# Review of nanobody variants against ribosome-binding factor A

The target is ribosome-binding factor A from the Parcubacteria group.

Target sequence: MPHTDRRTKVAMLLKELAATFIQQEANANPLITVTNVNISPDLSQATIFFTTIPDGREGDALIFLKRNATNLRNYLKKKMRIKAIPHLEFMVDAGERHRQHMDELVHEIEEKKKE

Starting nanobody, numbered sequentially along the chain: EVQLVESGGGLVQPGGSLTLSCAASGFTFSDYTMAWYRQAPGKKRELVAGISSFGGTSYMDSVKGRFTISRDNAKNSVYLQMNSLRAEDTAVYYCAAIGAIADADAPDEEYWGQGTLVTVSS

Co-folded model of the target and the binder:
């Protein structure tokens, strides 16, 4: 799109609000980072992508997010002021992992040079 | 009884292609995020690709552009098309179902298949 459309505006706001909700509600163990939001063309469905620090804790993050999904939806309803909140799902972002940045450095130092 | 049954693994030369299939039963397939994981000997299991119940996809960086995940909810199946295969893709590939829809009564349980071996011989 040559201009910012409603789909893009909703995705950007949803990303910001989901990140804020997680920061307020989670205990940072693991740290959950929202990396992207995809919204269907009709604005009825949204996928919230996330990573964790440390890596490998994505299952724990999914449990937290699913258990808090109603609270998140209520938070979005209050903050977004739109007629219908998209149906939400959460998905691990396999392509952009915050852990890759840190774990690769540690792994290379410790595992390959320990003799 | 929940079942995830992988198929399509085998021996292939570098640069070759394989299509993995995973047939699911015993749960409401359309409510789940489906994923392919892999584990090579001596390495930890890693997420290769995922496809959400809404059709959104995610890929590990090393397979982007080479692998394509897809699903067919009418057949309760998820697929992984693997092109331009490399020796480092050699692993046991596992299909997994993860309850994904936050706004539904989807179960929190995850399910795993038994795995299918992919060997890329150099």
């Amino acid at each position: 799109m040559p201009h910012t459309d409603r789909r893009t505006k909703v995705a950007m706001l949803l990303k910001e609000l989901a990140a804020t909700f997680i920061q307020q509600e989670a205990n940072a163990n693991p740290l959950i980072t929202v990396t992207n939001v995809n919204i269907s063309p009709d604005l009825s469905q949204a996928t919230i992508f996330f990573t964790t620090i440390p890596d490998g804790r994505e299952g724990d993050a999914l449990i937290f997010l699913k258990r808090n999904a109603t609270n998140l939806r209520n938070y979005l309803k209050k903050k977004m002021r739109i007629k219908a909140i998209p149906h939400l799902e959460f998905m691990v972002d396999a392509g952009e992992r915050h852990r890759q940045h840190m774990d690769e450095l540690v792994h290379e130092i410790e595992e390959k040079k320990k003799e | 009884e929940v079942q995830l049954v992988e198929s399509g693994g085998g021996l292939v030369q570098p640069g070759g292609s394989l299509t993995l299939s995973c047939a699911a039963s015993g749960f409401t397939f359309s409510d789940y995020t489906m994923a392919w994981y892999r584990q090579a000997p001596g390495k930890k299991r890693e997420l290769v690709a995922g496809i959400s119940s809404f059709g959104g996809t995610s890929y590990m960086d090393s397979v982007k552009g080479r692998f394509t995940i897809s699903r067919d909810n009418a057949k309760n199946s998820v697929y992984l098309q693997m092109n331009s295969l490399r020796a480092e893709d050699t692993a046991v590939y596992y299909c997994a179902a993860i309850g994904a829809i936050a706004d539904a009564d989807a179960p929190d349980e995850e399910y795993w298949g038994q795995g299918t071996l992919v060997t890329v011989s150099s």

All structures and changes in binding described here come from prediction, not measurement.

## Ser52Ile

The Ser52Ile variant should bind the target less tightly than the starting design, which is the initial reference. In the binder's CDR2, Ser52 hydrogen-bonds to Glu89 on a target strand. Isoleucine has no hydroxyl and would put a branched hydrocarbon beside that carboxylate. This may explain the loss, although the variant cannot be placed on the target with confidence.

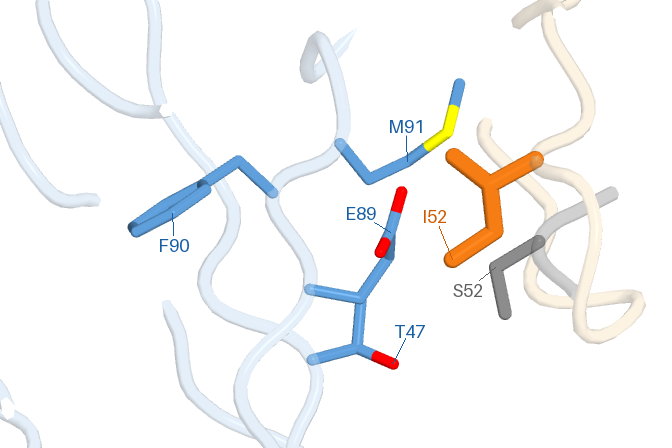
Ser52Ile, with the old side chain in gray, the new one in orange, and target Thr47, Glu89, Phe90 and Met91 in blue. Here and below, any dashes link polar atoms that lie close in one sampled model; the text follows the consensus of the predictions, so the two can differ.

## Phe54Asp

Phe54Asp is predicted to make the nanobody a far looser binder than the reference. Phe54, also in CDR2, rests against target Gln45, Ala46, His87 and Glu89. No reliable pose emerges for the variant, but aspartate presumably gives up the ring's broad packing surface while bringing a negative charge close to Glu89.

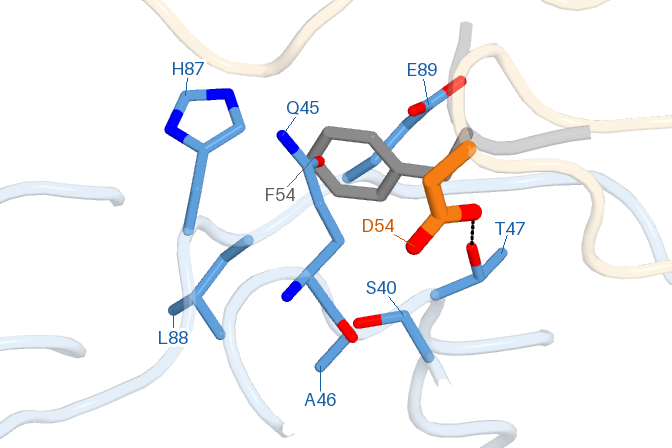
Phe54Asp, shown with target residues including Gln45, Ala46, His87 and Glu89.

## Gly50Ile

The computed verdict on Gly50Ile is reduced binding. Gly50 in CDR2 only grazes target Met91, and the variant's binding mode is uncertain. A hydrophobic side chain might seem a good partner for methionine, but there may be too little room for isoleucine where the reference has no side chain at all.

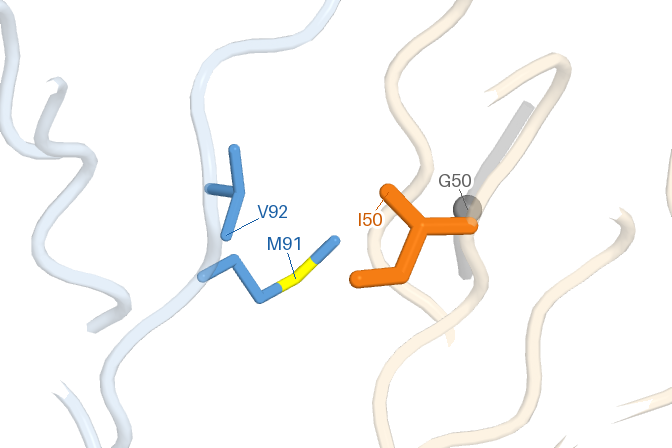
Gly50Ile, shown with target Met91 and Val92.

## Ala100Phe

For the Ala100Phe variant, predicted binding is far weaker than that of the reference. Ala100 in CDR3 lightly touches target Lys66, Leu88, Glu89 and Phe90. The complex with phenylalanine is too uncertain to read contacts from. One interpretation is that the methyl group sits in a confined space, where a ring would push the loop off the target.

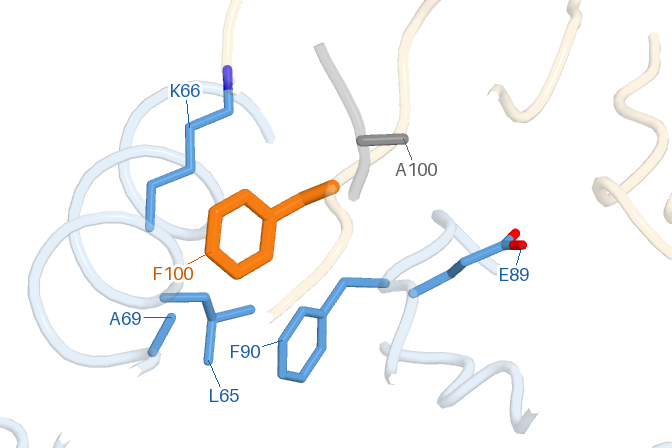
Ala100Phe, shown with target Leu65, Lys66, Ala69, Glu89 and Phe90.

## Asp103Ile

The Asp103Ile variant is expected to hold the target less firmly than the reference does. Asp103 in CDR3 forms a salt bridge with target Arg73 and a hydrogen bond to the backbone of target Leu88. An isoleucine side chain can make neither, which is a plausible cause, though there is no trustworthy pose to confirm it.

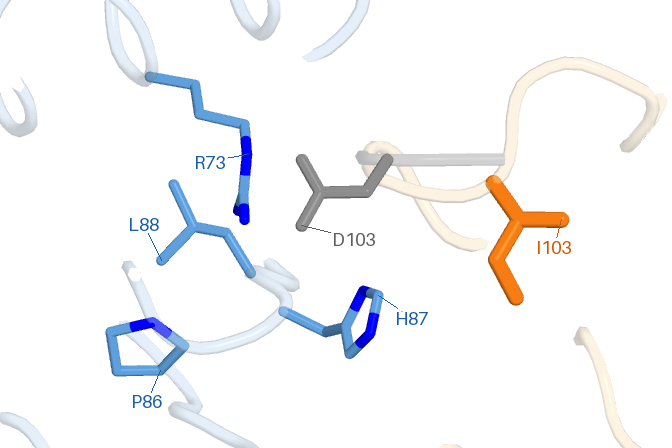
Asp103Ile laid onto the earlier design's pose, with target Arg73, Pro86, His87 and Leu88.

## Ser53Phe

Ser53Phe makes for a much looser binder in the prediction. Ser53 in CDR2 hydrogen-bonds to target Glu89 through both its backbone and its side chain. The variant finds no convincing position on the target. Phenylalanine removes the hydroxyl, and its bulk may also keep the binder's backbone from reaching the glutamate.

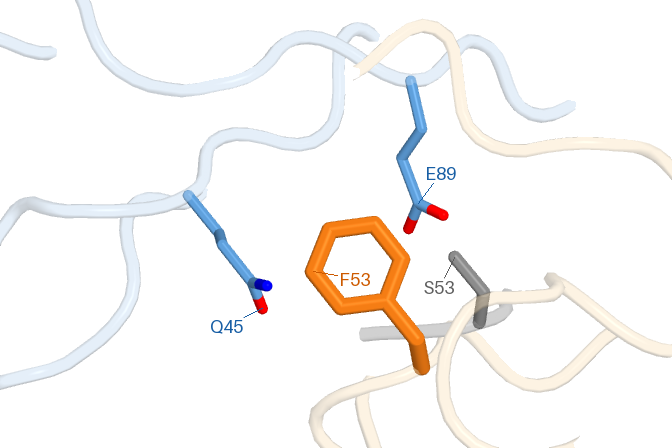
Ser53Phe, shown with target Gln45 and Glu89.

## Ser52Lys

The predicted verdict on Ser52Lys is greatly reduced binding. Lysine could in principle replace the serine's hydrogen bond to target Glu89 with a salt bridge, but no dependable pose supports that idea. Taken with Ser52Ile, the result suggests that this position needs a short polar side chain, and that complementary charge does not make up for excess length.

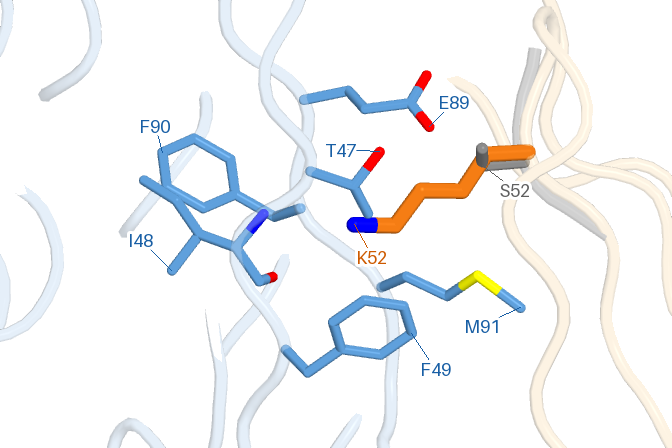
Ser52Lys laid onto the earlier design's pose, with target residues including Thr47, Phe49, Glu89 and Met91.

## Ala104Pro

With Ala104Pro, modelled binding is far stronger than that of the reference. Ala104 in CDR3 has no consistent contact with the target, and proline only brushes Thr70 on a target helix. The larger changes lie elsewhere: the backbone of binder Phe54 gains a hydrogen bond to target Glu89, and binder Ala100 pairs backbone to backbone with target Phe90. The salt bridge from binder Asp108 to target Lys66 is lost.

Proline restricts backbone rotation, so it may hold CDR3 in a shape that fits the target strand. The substitution is carried forward, and this variant becomes the reference.

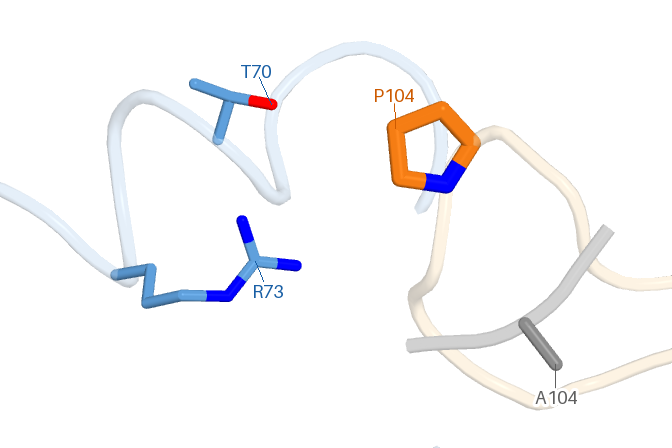
Ala104Pro, with the old binder laid onto the new pose beside target Thr70 and Arg73.

## Phe54Trp

The Phe54Trp variant should bind far less tightly than the new reference. There, Phe54 packs against target Gln45, Ala46, His87, Leu88 and Glu89. Tryptophan keeps Gln45 and Ala46 but trades the rest for target Asn38, Ile39, Ser40 and Thr47, hydrogen-bonding to the last.

Target Glu89 loses its bonds to binder Ser52 and to the backbone at position 54. Ser52 turns to target Thr47, while binder Thr33 picks up target Glu89 and Met91. The larger ring appears to draw CDR2 away from its preferred seat.

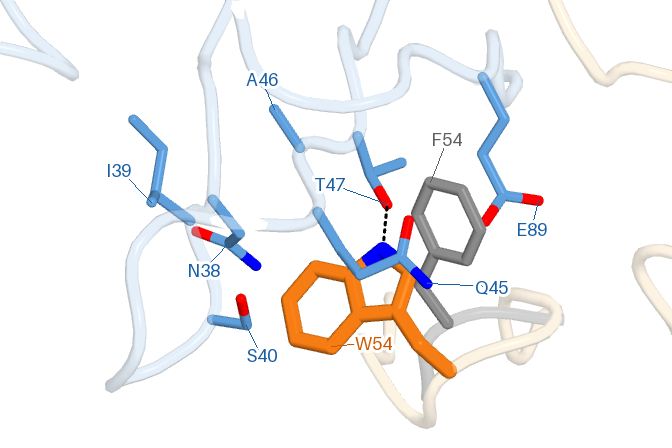
Phe54Trp, shown with target Asn38, Ile39, Ser40, Gln45, Ala46, Thr47 and Glu89.

## Gly56Ala

Gly56Ala is expected to leave the binder neither tighter nor looser than the reference. Gly56 in CDR2 skims target Asn38, Phe49 and Met91, whereas alanine settles against target Thr47 and Phe49. The methyl group seems to fit without adding an appreciable benefit, and the reference keeps glycine.

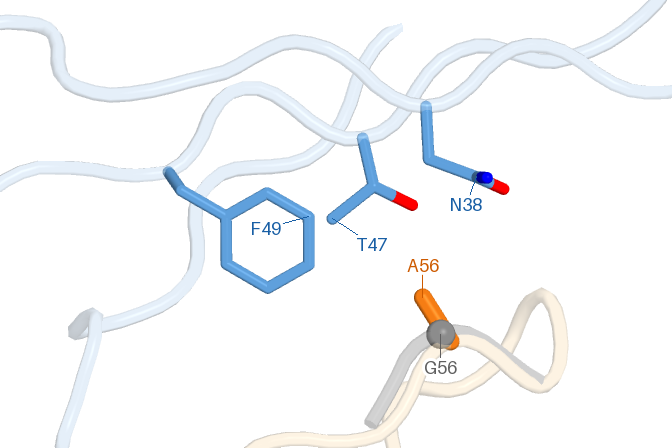
Gly56Ala, shown with target Asn38, Thr47 and Phe49.

## Ile101Asn

The verdict on Ile101Asn is a predicted reduction in binding. At this CDR3 position, both residues make only glancing contact with target Lys66, Leu88 and Glu89, so the contacts do not explain the result. Isoleucine may help support the shape of the loop itself.

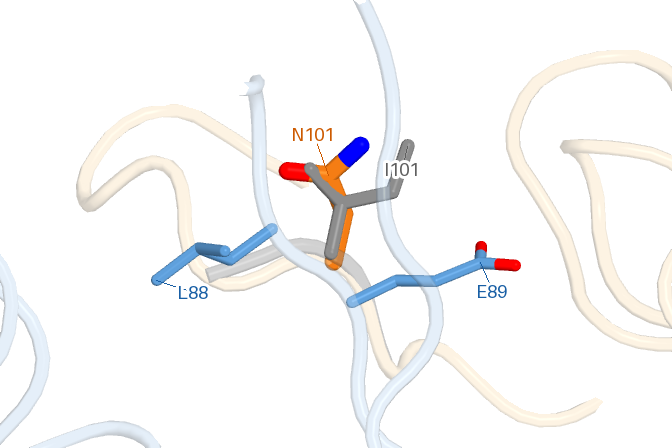
Ile101Asn, shown with target Leu88 and Glu89.

## Phe54Asn

For Phe54Asn, computed binding is far weaker than that of the reference. Asparagine retains the backbone hydrogen bond to target Glu89 and adds a bond to target Thr47, while binder Thr33 also bonds to Glu89. Of the surface that phenylalanine covers, however, only target Gln45 remains packed. The new polar contacts seem a poor exchange for the ring.

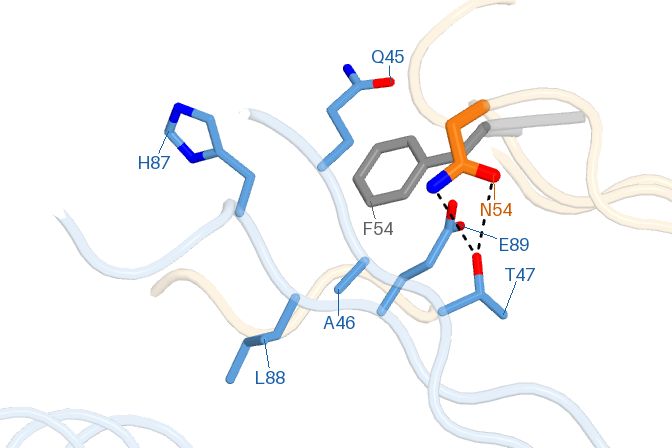
Phe54Asn, shown with target Gln45, Ala46, Thr47, His87, Leu88 and Glu89.

## Ser58Asn

The Ser58Asn variant should bind less strongly than the reference. Ser58 in CDR2 lies against target Phe49 and hydrogen-bonds to the backbone of Ala94 in a target loop. Asparagine preserves both contacts and also bonds to the backbone of target Val92, while binder Ser52 gains packing against target Met91. These additions do not account for the decline; fitting the longer amide may carry a cost of its own.

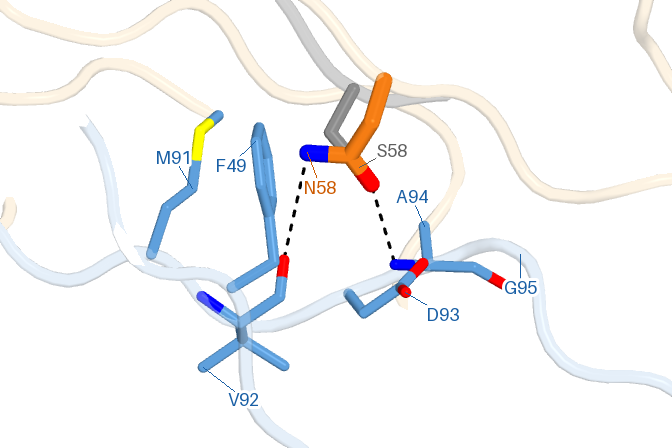
Ser58Asn, shown with target residues including Phe49, Met91, Val92 and Ala94.

## Ser58Phe

Ser58Phe is predicted to give a far looser binder than the reference. A ring might be imagined stacking on target Phe49, but the variant yields no credible pose. Phenylalanine cannot reproduce the serine's hydrogen bond to target Ala94, and together with Ser58Asn it suggests that space here is limited.

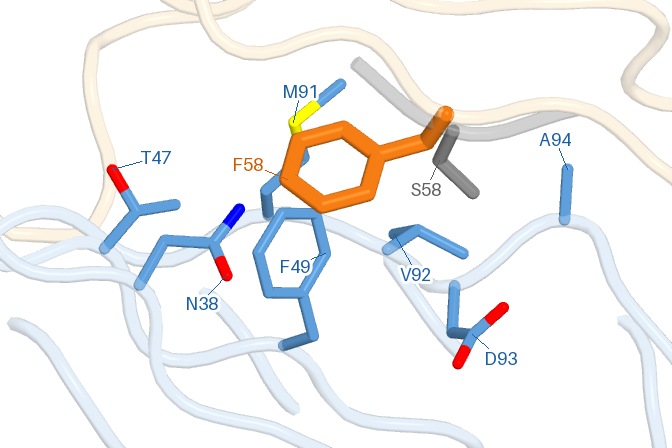
Ser58Phe laid onto the earlier design's pose, with target residues including Phe49, Met91, Val92 and Ala94.

## Ser53Thr

The modelled verdict on Ser53Thr is reduced binding. Threonine keeps the serine's backbone and side-chain hydrogen bonds to target Glu89, and binder Thr33 gains packing against target Met91, so the contacts offer no clear cause. Given the larger loss with phenylalanine, even an extra methyl group may crowd this part of CDR2.

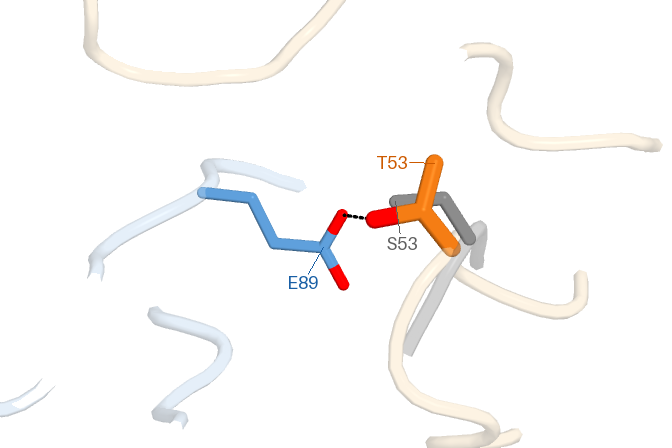
Ser53Thr, shown with target Glu89.

## Phe54Leu

With Phe54Leu, expected binding falls far below that of the reference. Leucine still reaches target Gln45 and Ala46, but loses the packing against target His87, Leu88 and Glu89 and the backbone bond to Glu89. New packing of binder Thr33 on target Met91, and of binder Ala100 on target Phe90, does not appear to compensate. Alongside aspartate, asparagine and tryptophan, leucine suggests that phenylalanine's size and flat shape matter beyond hydrophobicity alone.

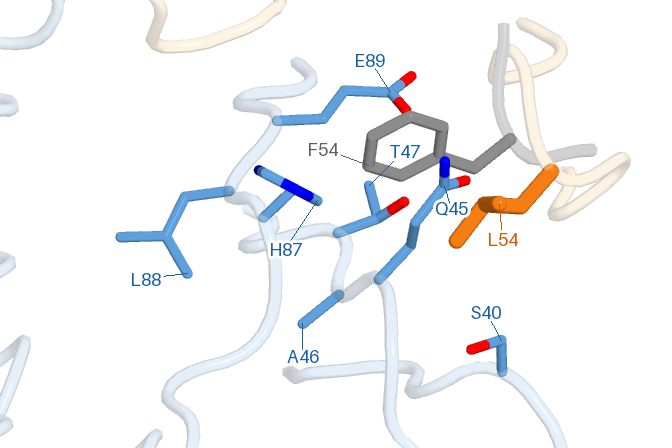
Phe54Leu, shown with target residues including Gln45, Ala46, His87, Leu88 and Glu89.

## Gly99Asn

The Gly99Asn variant should bind the target more tightly than the reference. At this CDR3 position, glycine and asparagine both hydrogen-bond through their backbone to target Lys66. The gains are nearby, along the target helix: binder Ile98 packs against Leu62, binder Pro104 meets Arg67, and binder Asp108 regains its salt bridge with Lys66.

Asparagine may therefore act indirectly, favoring a loop shape that lies closer to the helix. It is carried forward with Pro104 in the new reference.

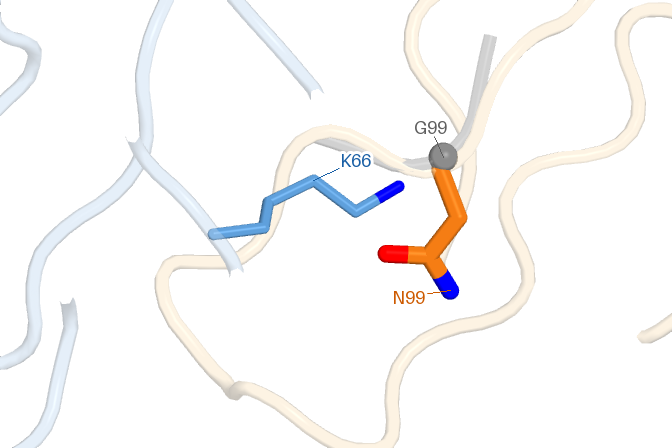
Gly99Asn, shown with target Lys66.

## Thr33His

Thr33His is computed to make the binder far looser than this reference. Thr33 in CDR1 has only marginal contact with target Glu89 and Phe90. Histidine presses against target Glu89 and Met91 and hydrogen-bonds to the Phe90 backbone, while binder Phe54 and Ala100 gain packing against target Thr47 and Glu89, respectively.

However, Glu89 loses its bonds to binder Ser52 and the Ser53 backbone, and Phe54 leaves target His87. The imidazole probably makes its contacts at the expense of more valuable ones in CDR2, and threonine stays.

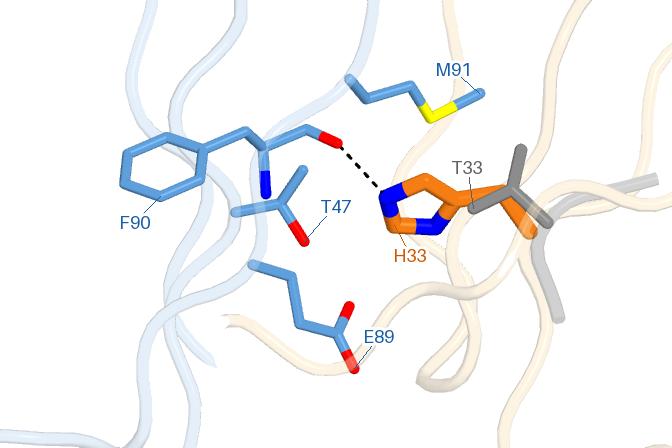
Thr33His, shown with target Thr47, Glu89, Phe90 and Met91.

## Ala104Pro with Gly99Asn

The highest-ranked design in the series carries Ala104Pro and Gly99Asn. It is predicted to bind far better than the starting nanobody, and its interface is modelled with confidence.

Final sequence: EVQLVESGGGLVQPGGSLTLSCAASGFTFSDYTMAWYRQAPGKKRELVAGISSFGGTSYMDSVKGRFTISRDNAKNSVYLQMNSLRAEDTAVYYCAAINAIADPDAPDEEYWGQGTLVTVSS

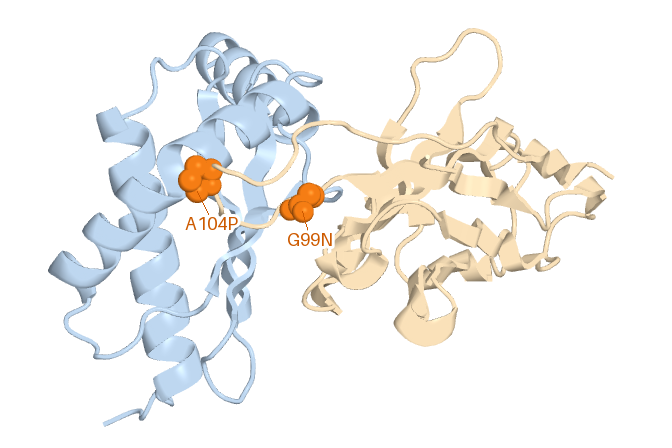
The whole final complex, with the target in pale blue, the binder in pale orange, and the binder's Asn99 and Pro104 side chains as orange spheres.

## What this target wants from a binder

The predictions favor a binder that grips the target strand around Glu89 with both CDR2 and CDR3. In CDR2, that means serines at 52 and 53 to hydrogen-bond to the glutamate, and phenylalanine at 54 to span this strand and the one bearing target Gln45 and Ala46. A small hydroxyl side chain suits binder position 58, which bonds to the target Ala94 backbone. Binder Tyr59 and the framework residues Leu47 and Asp61 extend the interface over the target stretch from Val92 to Glu96, though no variant tests them.

In CDR3, binder Ala100 and Ala102 pair with the backbones of target Phe90 and Leu88, while binder Ile98, Asn99, Pro104, Pro107 and Asp108 engage the helix. Proline at 104 and asparagine at 99 are favored, probably for the shape they give the loop. Isoleucine at 101 and aspartate at 103 each outrank the one replacement tried, although neither is among the main contacts of the final complex.

The predictions argue against bulky residues at binder positions 33, 50 and 100, against enlarging the serines at 52, 53 and 58, and against replacing Phe54, even with another hydrophobic residue. Alanine at 56 is tolerated without benefit. Extra contacts alone are a poor guide to predicted affinity, especially when they come at the cost of CDR2's hold on target Glu89.